Minibinder edits against a DUF3795 domain-containing protein

Target, a bacterial DUF3795 domain-containing protein: MDYIRMTAPCGLPCFACYLYLANEDPDMRALVSKELGIPPEKAVCKGCRDEGGKCSHLPMNCRVYPCADRRGISFCCDCPEFPCDFLQPYADNAKLWHNTKVFNLCLIKKMGLEHWAKTKAERVLRAYSCEKWRL

Starting minibinder, 94 residues: SRERLRHLAEDFLAVFFNLARARLSRSDGAEAGEAKRLADDLEDFEIVAEVLAKSNRRLRDFVRRFRYRIRRMIRSGKSREAAIEYLIQWVFDD

Modelled complex:
């Protein structure tokens, strides 16, 4: 797995995301479409870097991807402004696992991308996906 | 800047406390595997706190005081689960 390509600059693990898995799993696609209240043709994602920050399942265009691309950084934990307001929970009006960004970026910075991707990313995503988000 | 510092601290802690709450909710039928996963989450929290304290001056003192409270509660004989529950209350009931 190419973890650089399949991890968003904001620290979300595209390789483990339900919307990415929905490309190859029709039952997953139907479930995601129902849970998000979006048409099945929008209930997929090729990954943030492949979609250029314009993912069909998001309620608004991502501000993190174009910022990271403009700055020439692969991950926001390498930005001198880290952590910034674009990484706050609900900054993109997304819910659920989109609130793991800063947590993941800190782990990536400390333990490295490949180690985090193999040992932490899926576990954190699954634990967070089963709970209602609140602050 | 005090309100900004509080918002940054809440953003930092929101993920940790939601993960911890999810673990506590699932452990009402407690298993050894769940206790180990909770300990792993606390270790991940220590990593995140260290990185944020080095990366953001406004969070440094808050993060250090928060880590001190967790460690002190555990050292005083409270379980990791009890310490997490108290700190969730301390952060979100404020």
């Amino acid at each position: 797995m190419d973890y650089i390509r399949m991890t968003a600059p904001c620290g979300l693990p595209c390789f483990a995301c339900y919307l990415y898995l929905a490309n190859e799993d029709p039952d997953m696609r139907a479930l995601v479409s129902k849970e998000l209240g979006i048409p099945p043709e929008k209930a997929v994602c090729k990954g943030c870097r492949d979609e250029g920050g314009k993912c069909s399942h998001l309620p608004m265009n991502c501000r993190v991807y174009p910022c990271a691309d403009r700055r020439g950084i692969s991950f926001c934990c390498d930005c001198p402004e880290f952590p910034c307001d674009f990484l706050q929970p609900y900054a993109d009006n997304a819910k659920l696992w989109h609130n793991t960004k800063v947590f993941n970026l800190c782990l990536i910075k400390k333990m490295g991308l490949e180690h985090w991707a193999k040992t932490k990313a899926e576990r954190v995503l699954r634990a967070y996906s089963c709970e209602k988000w609140r602050l | 800047s005090r309100e900004r510092l509080r918002h940054l601290a809440e953003d930092f802690l929101a993920v940790f406390f939601n993960l911890a709450r999810a673990r506590l909710s699932r452990s009402d039928g407690a298993e050894a595997g769940e206790a180990k996963r909770l300990a792993d989450d606390l270790e991940d929290f220590e990593i995140v706190a260290e990185v944020l304290a080095k990366s953001n001056r406004r969070l440094r003192d808050f993060v250090r005081r928060f880590r001190y409270r967790i460690r002190r509660m555990i050292r005083s004989g409270k379980s990791r689960e009890a310490a997490i529950e108290y700190l969730i209350q301390w952060v979100f009931d404020d």

The target site had a hydrophobic middle (Pro83, Phe103, Cys106, Leu107, Val124, Ala127, Tyr128), bordered by basic Lys110, Lys120 and Arg123 and by acidic Asp85. The binder met it mainly through helices 1 and 2. All structures and outcomes here were computed rather than measured, and may be mistaken. Each mutant was made from the current lead, initially the starting design, and its edits were kept only where stated.

1. V48F+L59Q. Binder Val48 in helix 2 lay against target Phe103, Cys106 and Leu107, while binder Leu59 in helix 3 grazed target Pro83. Computed against the current lead, the pair was negative for binding. No reliable bound arrangement emerged. Phenylalanine may have crowded the interface, but neither edit was isolated.

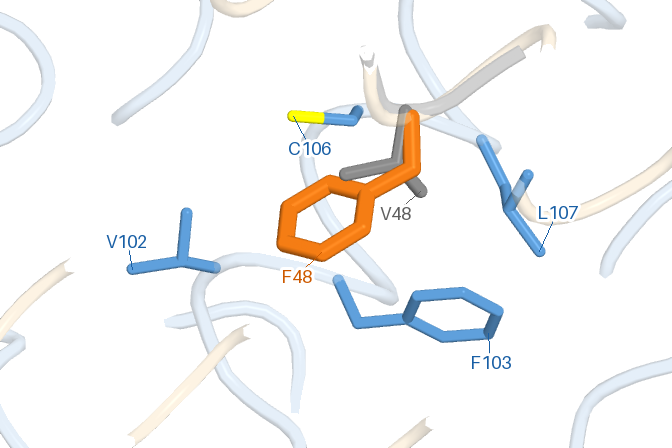
V48F beside target Phe103, Cys106 and Leu107, with the old side chain gray, the new one orange and target residues blue. Here and below, any dashes link polar atoms that lie close in one sampled model; a bond that most other predictions lack is treated as absent in the text.

2. N18S. Binder Asn18 in helix 1 rested on target Tyr128. Were N18S adopted, the target would be expected to be held about equally tightly. Serine kept that contact, though the binder lost others with target Trp133 and Leu135. A smaller polar side chain apparently sufficed.

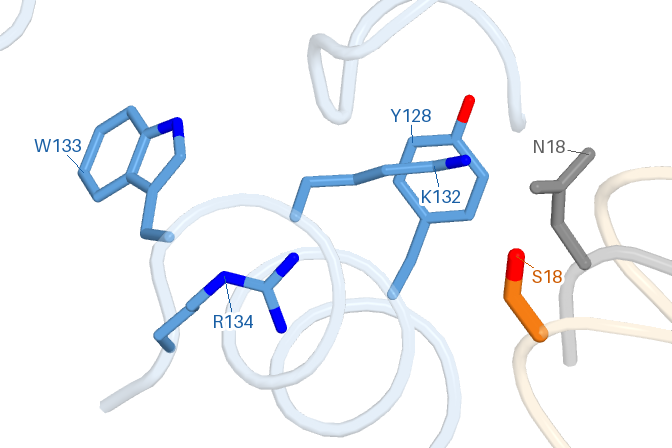
N18S with target Tyr128, Trp133 and Arg134.

3. L52A. Binder Leu52 in helix 2 nestled against target Pro83 and Cys106. The predicted effect on binding was strongly unfavorable. The mutant could not be placed with confidence, suggesting that leucine's bulk provided a hydrophobic anchor that a methyl group could not replace.

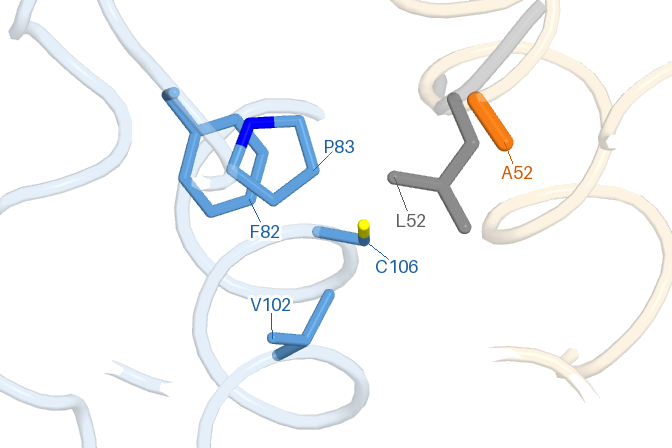
L52A with target Phe82, Pro83 and Cys106.

4. R23L. Binder Arg23 in helix 1 sat close to another positive charge, target Arg123. Carrying R23L, the binder was predicted to be about as strong as the current lead. Leucine touched target Ala127, while binder Val15 traded target Thr100 and Phe103 for Pro89. These shifts may have offset any relief from repulsion.

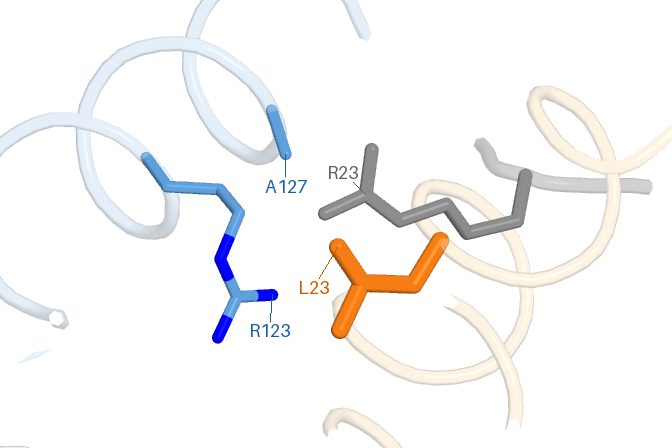
R23L with target Arg123 and Ala127.

5. R23E. This edit reversed the charge of the same binder arginine beside target Arg123. When introduced, it improved modelled binding, and the mutant became the current lead. Glutamate formed a salt bridge with that target residue, and the backbone of binder Val15 gained a hydrogen bond to target Tyr128. Since leucine had made little difference, attraction probably mattered more than simply removing repulsion.

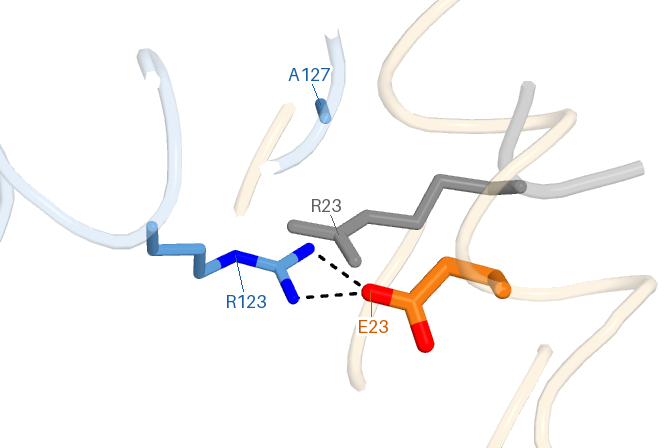
R23E with target Arg123 and Ala127.

6. L19R+I88L. Binder Leu19 in helix 1 contacted target Val124 and Ala127, and binder Ile88 in helix 4 met target Leu135. The mutant's predicted grip was looser than before. The arginine kept only target Ala127, the new leucine scarcely reached target Leu135, and the backbone hydrogen bond to target Tyr128 disappeared. Poorer packing at either position could have been responsible.

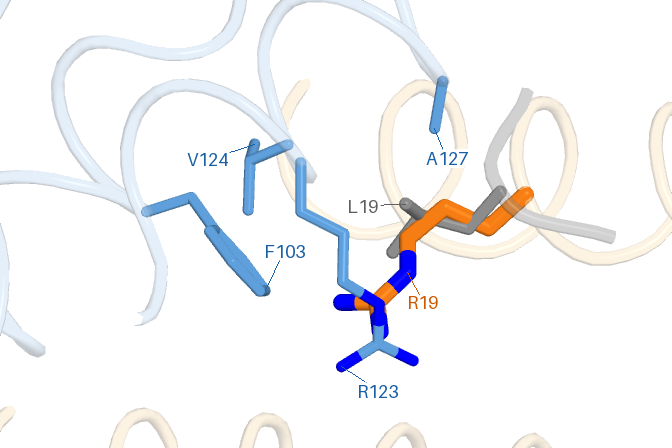
L19R with target Arg123, Val124 and Ala127.

7. L19R. Binder Leu19, seated on target Val124 and Ala127, was now changed alone. The computed comparison with the current lead was negative for binding. Arginine retained both contacts but brought its charge near target Lys120 and Arg123, and the backbone hydrogen bond was lost again. A cation probably suited neither the nonpolar patch nor its basic surroundings.

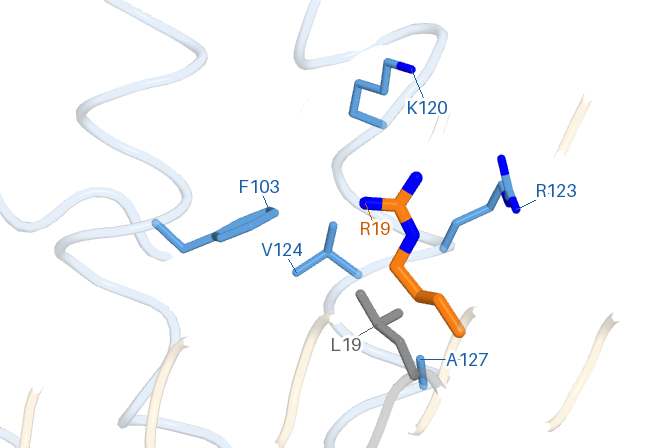
L19R with target Lys120, Arg123, Val124 and Ala127.

8. V51F. Binder Val51 in helix 2 touched target Cys106 and Lys109. With V51F adopted, the target would be held more weakly, by prediction. Phenylalanine kept both partners, but binder Asp44 and Phe45 came away from target Phe103. The larger ring may have propped the helix off the surface.

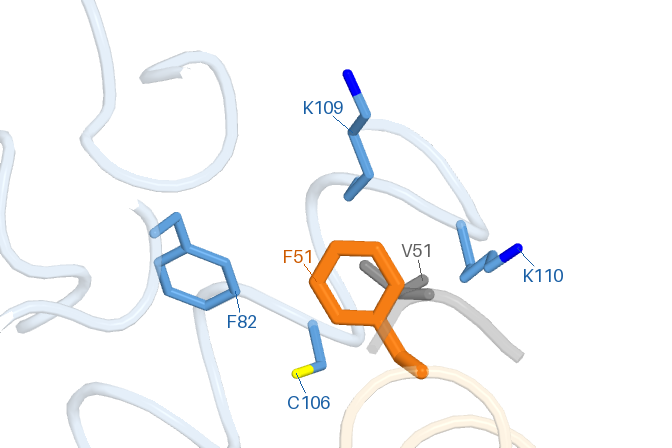
V51F with target Cys106, Lys109 and Lys110.

9. D41G. Binder Asp41 in helix 2 formed a salt bridge with target Arg123. The edit's computed effect on binding was unfavorable. Glycine made no lasting target contact, and binder Phe12 and Phe45 lost target Phe103. Both the missing charge and glycine's tendency to loosen helices could have contributed.

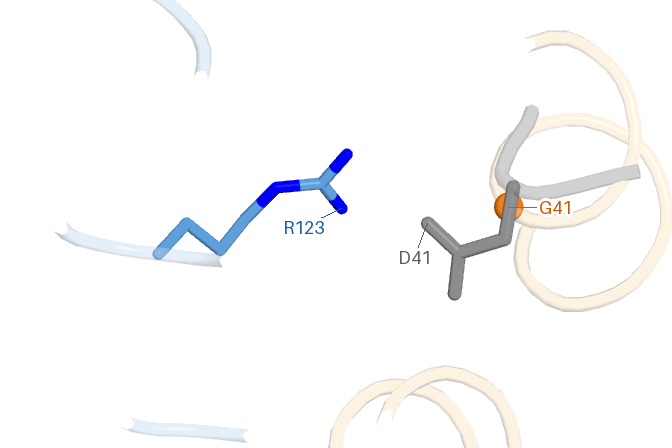
D41G with target Arg123.

10. R4I+E50L. Binder Arg4 in helix 1 paired with target Asp85 and hydrogen-bonded to the backbone of target Pro83; binder Glu50 in helix 2 paired with target Lys110. Carrying both edits, the binder was predicted to be far weaker than the current lead. Its placement became uncertain. Hydrophobic side chains cannot form those salt bridges, a plausible cause, though each edit's share was unknown.

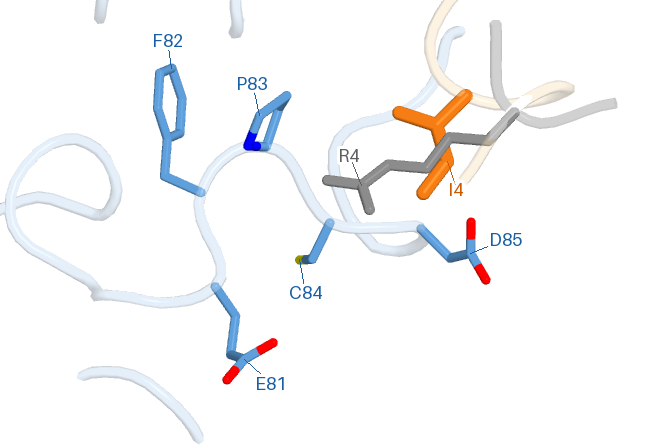
R4I with target Pro83 and Asp85.

11. L59P. Binder Leu59 in helix 3 leaned on target Pro83. Introducing proline severely impaired modelled binding. No dependable complex was obtained. Proline lacks the amide hydrogen that helices rely on, so it may have distorted the binder as well as removing a contact.

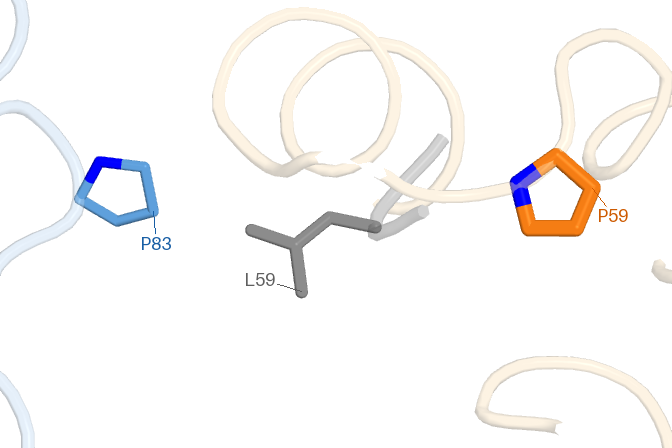
L59P laid onto the earlier design's pose, with target Pro83.

12. V48A. In the current lead, binder Val48 touched target Phe103 and Cys106. The mutant's computed grip was tighter than before, and the edit was carried forward. The binder shifted, with alanine meeting target Phe103 and Leu107 and binder Ser55 reaching target Phe82, although binder Asp44 lost some packing. A smaller side chain probably let helix 2 settle more comfortably, consistent with the poor showing of the pair containing V48F.

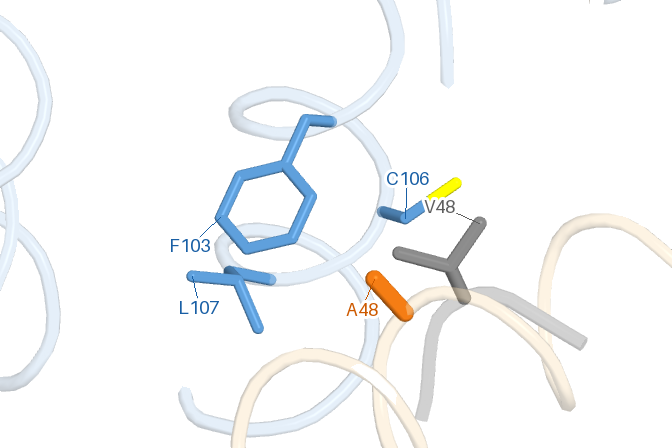
V48A with target Phe103, Cys106 and Leu107.

13. L19M+L59K. Binder Leu19 now lay against target Arg123, Val124 and Ala127, and binder Leu59 against target Pro83. Computed against the current lead, the pair was strongly negative for binding. Methionine kept target Val124 and Ala127, lysine found no stable partner, and helix 2 lost contacts with target Leu107 and Phe82. Losing the leucine at 59 was a plausible cause, but methionine could not be excluded.

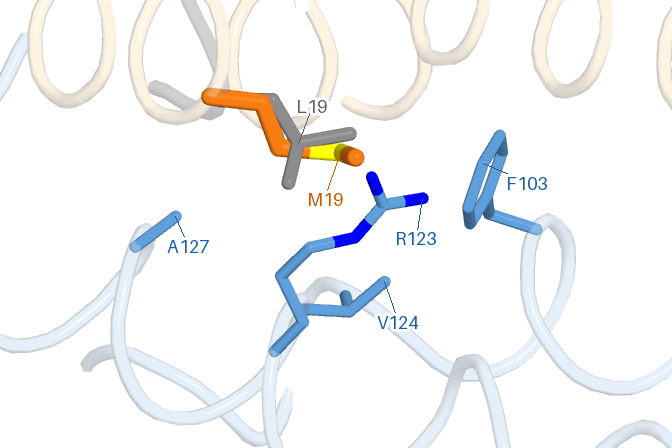
L19M with target Arg123, Val124 and Ala127.

14. R26P. Binder Arg26, late in helix 1, had no persistent target contact. Were R26P adopted, a weaker hold on the target would be expected. Proline made no contact either, but binder Ala22 left target Ala127 and binder Asp44 lost its salt bridge to target Arg123. A disturbed helix may have displaced these residues indirectly.

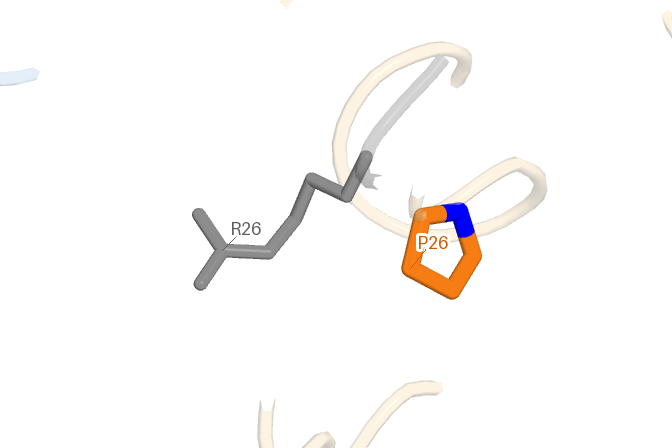
R26P, with no target residue near enough to draw.

15. N18A. Binder Asn18 still rested on target Tyr128. The modelled effect on binding was unfavorable. Alanine kept the contact, and binder Arg21 even gained a salt bridge to target Glu131, so the contacts did not explain the result. Serine's earlier tolerance hinted that a polar group mattered here.

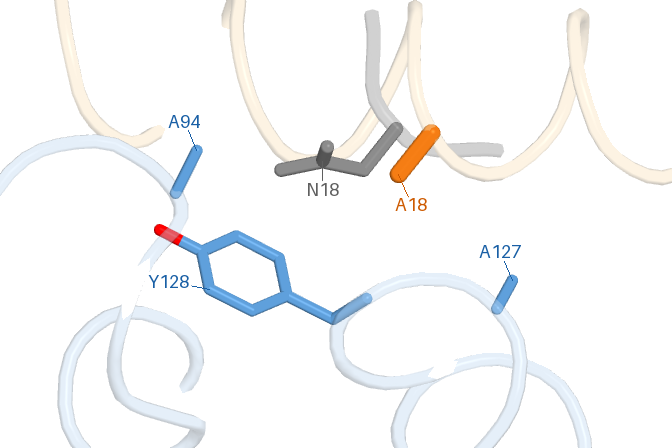
N18A with target Ala94, Ala127 and Tyr128.

16. F12V. Binder Phe12 in helix 1 lay on target Phe103. Carrying F12V, the binder was about level with the current lead in predicted strength. Valine touched target Val102 and Phe103, while binder Ala48 lost target Leu107. An aromatic ring seemed dispensable when another hydrophobic group took its place.

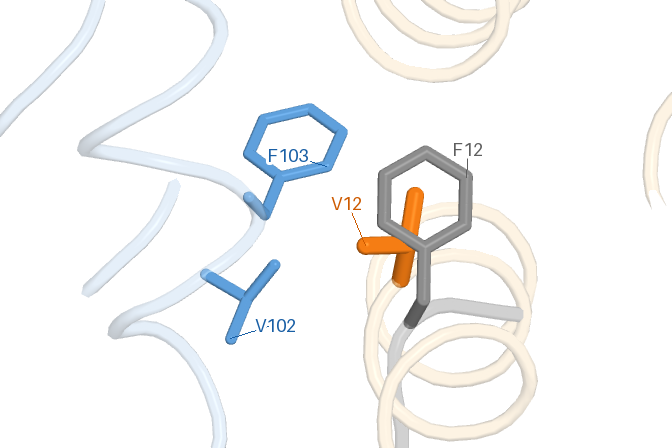
F12V with target Val102 and Phe103.

17. A22S+E81R. Binder Ala22 in helix 1 touched target Ala127, whereas binder Glu81 in helix 4 had no regular target partner. Introduced together, the edits improved predicted binding, and this mutant became the current lead. Serine kept the same contact and arginine gained none, leaving the improvement unexplained and attributable to neither edit alone.

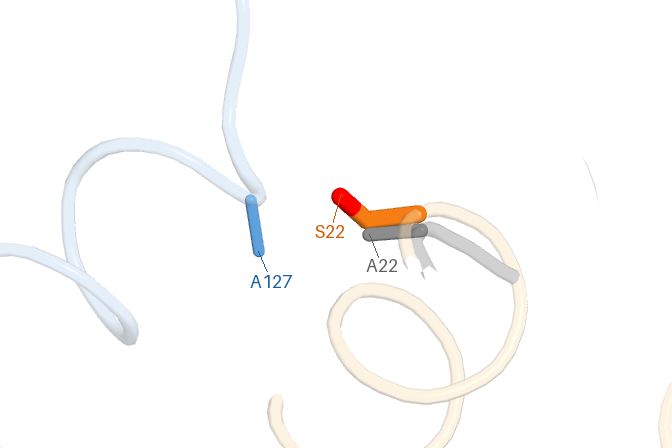
A22S with target Ala127.

18. A14R+L52A. Binder Ala14 in helix 1 brushed target Ala94 and Tyr128, and binder Leu52 sat against target Pro83 and Cys106. The mutant's modelled grip was looser than before. Arginine made only glancing contacts, the new alanine lost target Pro83 and hardly reached Cys106, and binder Asn18 lost a hydrogen bond to target Tyr128. The result fitted the earlier cost of L52A alone, though the part played by A14R was unresolved.

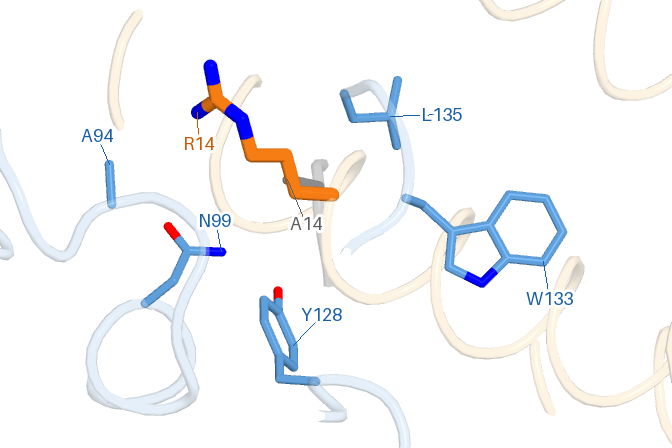
A14R with target Ala94, Asn99 and Tyr128.

The best design was mutant 17, carrying A22S+R23E+V48A+E81R. It had a confidently modelled interface and was predicted to bind far better than the start.

Final sequence: SRERLRHLAEDFLAVFFNLARSELSRSDGAEAGEAKRLADDLEDFEIAAEVLAKSNRRLRDFVRRFRYRIRRMIRSGKSRRAAIEYLIQWVFDD

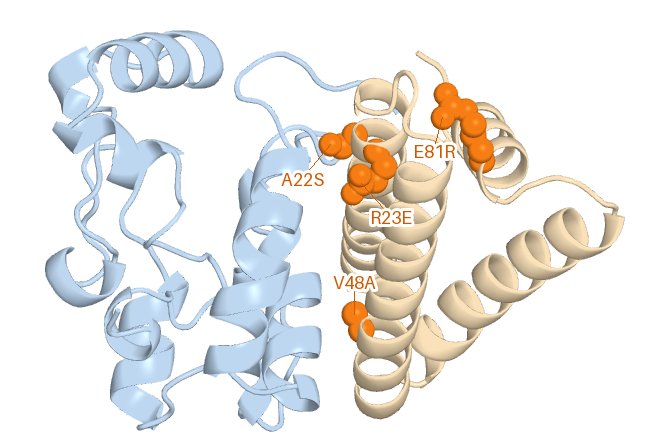
The whole final complex, with the target pale blue, the binder pale orange and side chains that differ from the start as orange spheres.

The predictions favored a closely fitted hydrophobic center. Binder Leu52 and Leu59 covered target Pro83, binder Val15 met target Phe103 and Tyr128, and binder Leu19 covered target Val124 and Ala127. Size mattered by position: the binder did best with alanine at 48, valine rather than phenylalanine at 51 and leucine at 52, while 12 accepted phenylalanine or valine. A polar side chain at binder position 18 suited target Tyr128.

At the rim, the predictions favored acidic binder residues facing target Lys120 and Arg123. Binder Asp41 and Asp44 supplied the final salt bridges; glutamate at 23 helped when introduced, although its bridge was absent from the final interface. Binder Arg4 and Glu50 appeared worth keeping, but were tested only together. The changes to avoid were arginine at binder position 19, glycine at 41, proline at 26 or 59, alanine at 18 or 52, and a bulky ring at 51 and probably at 48.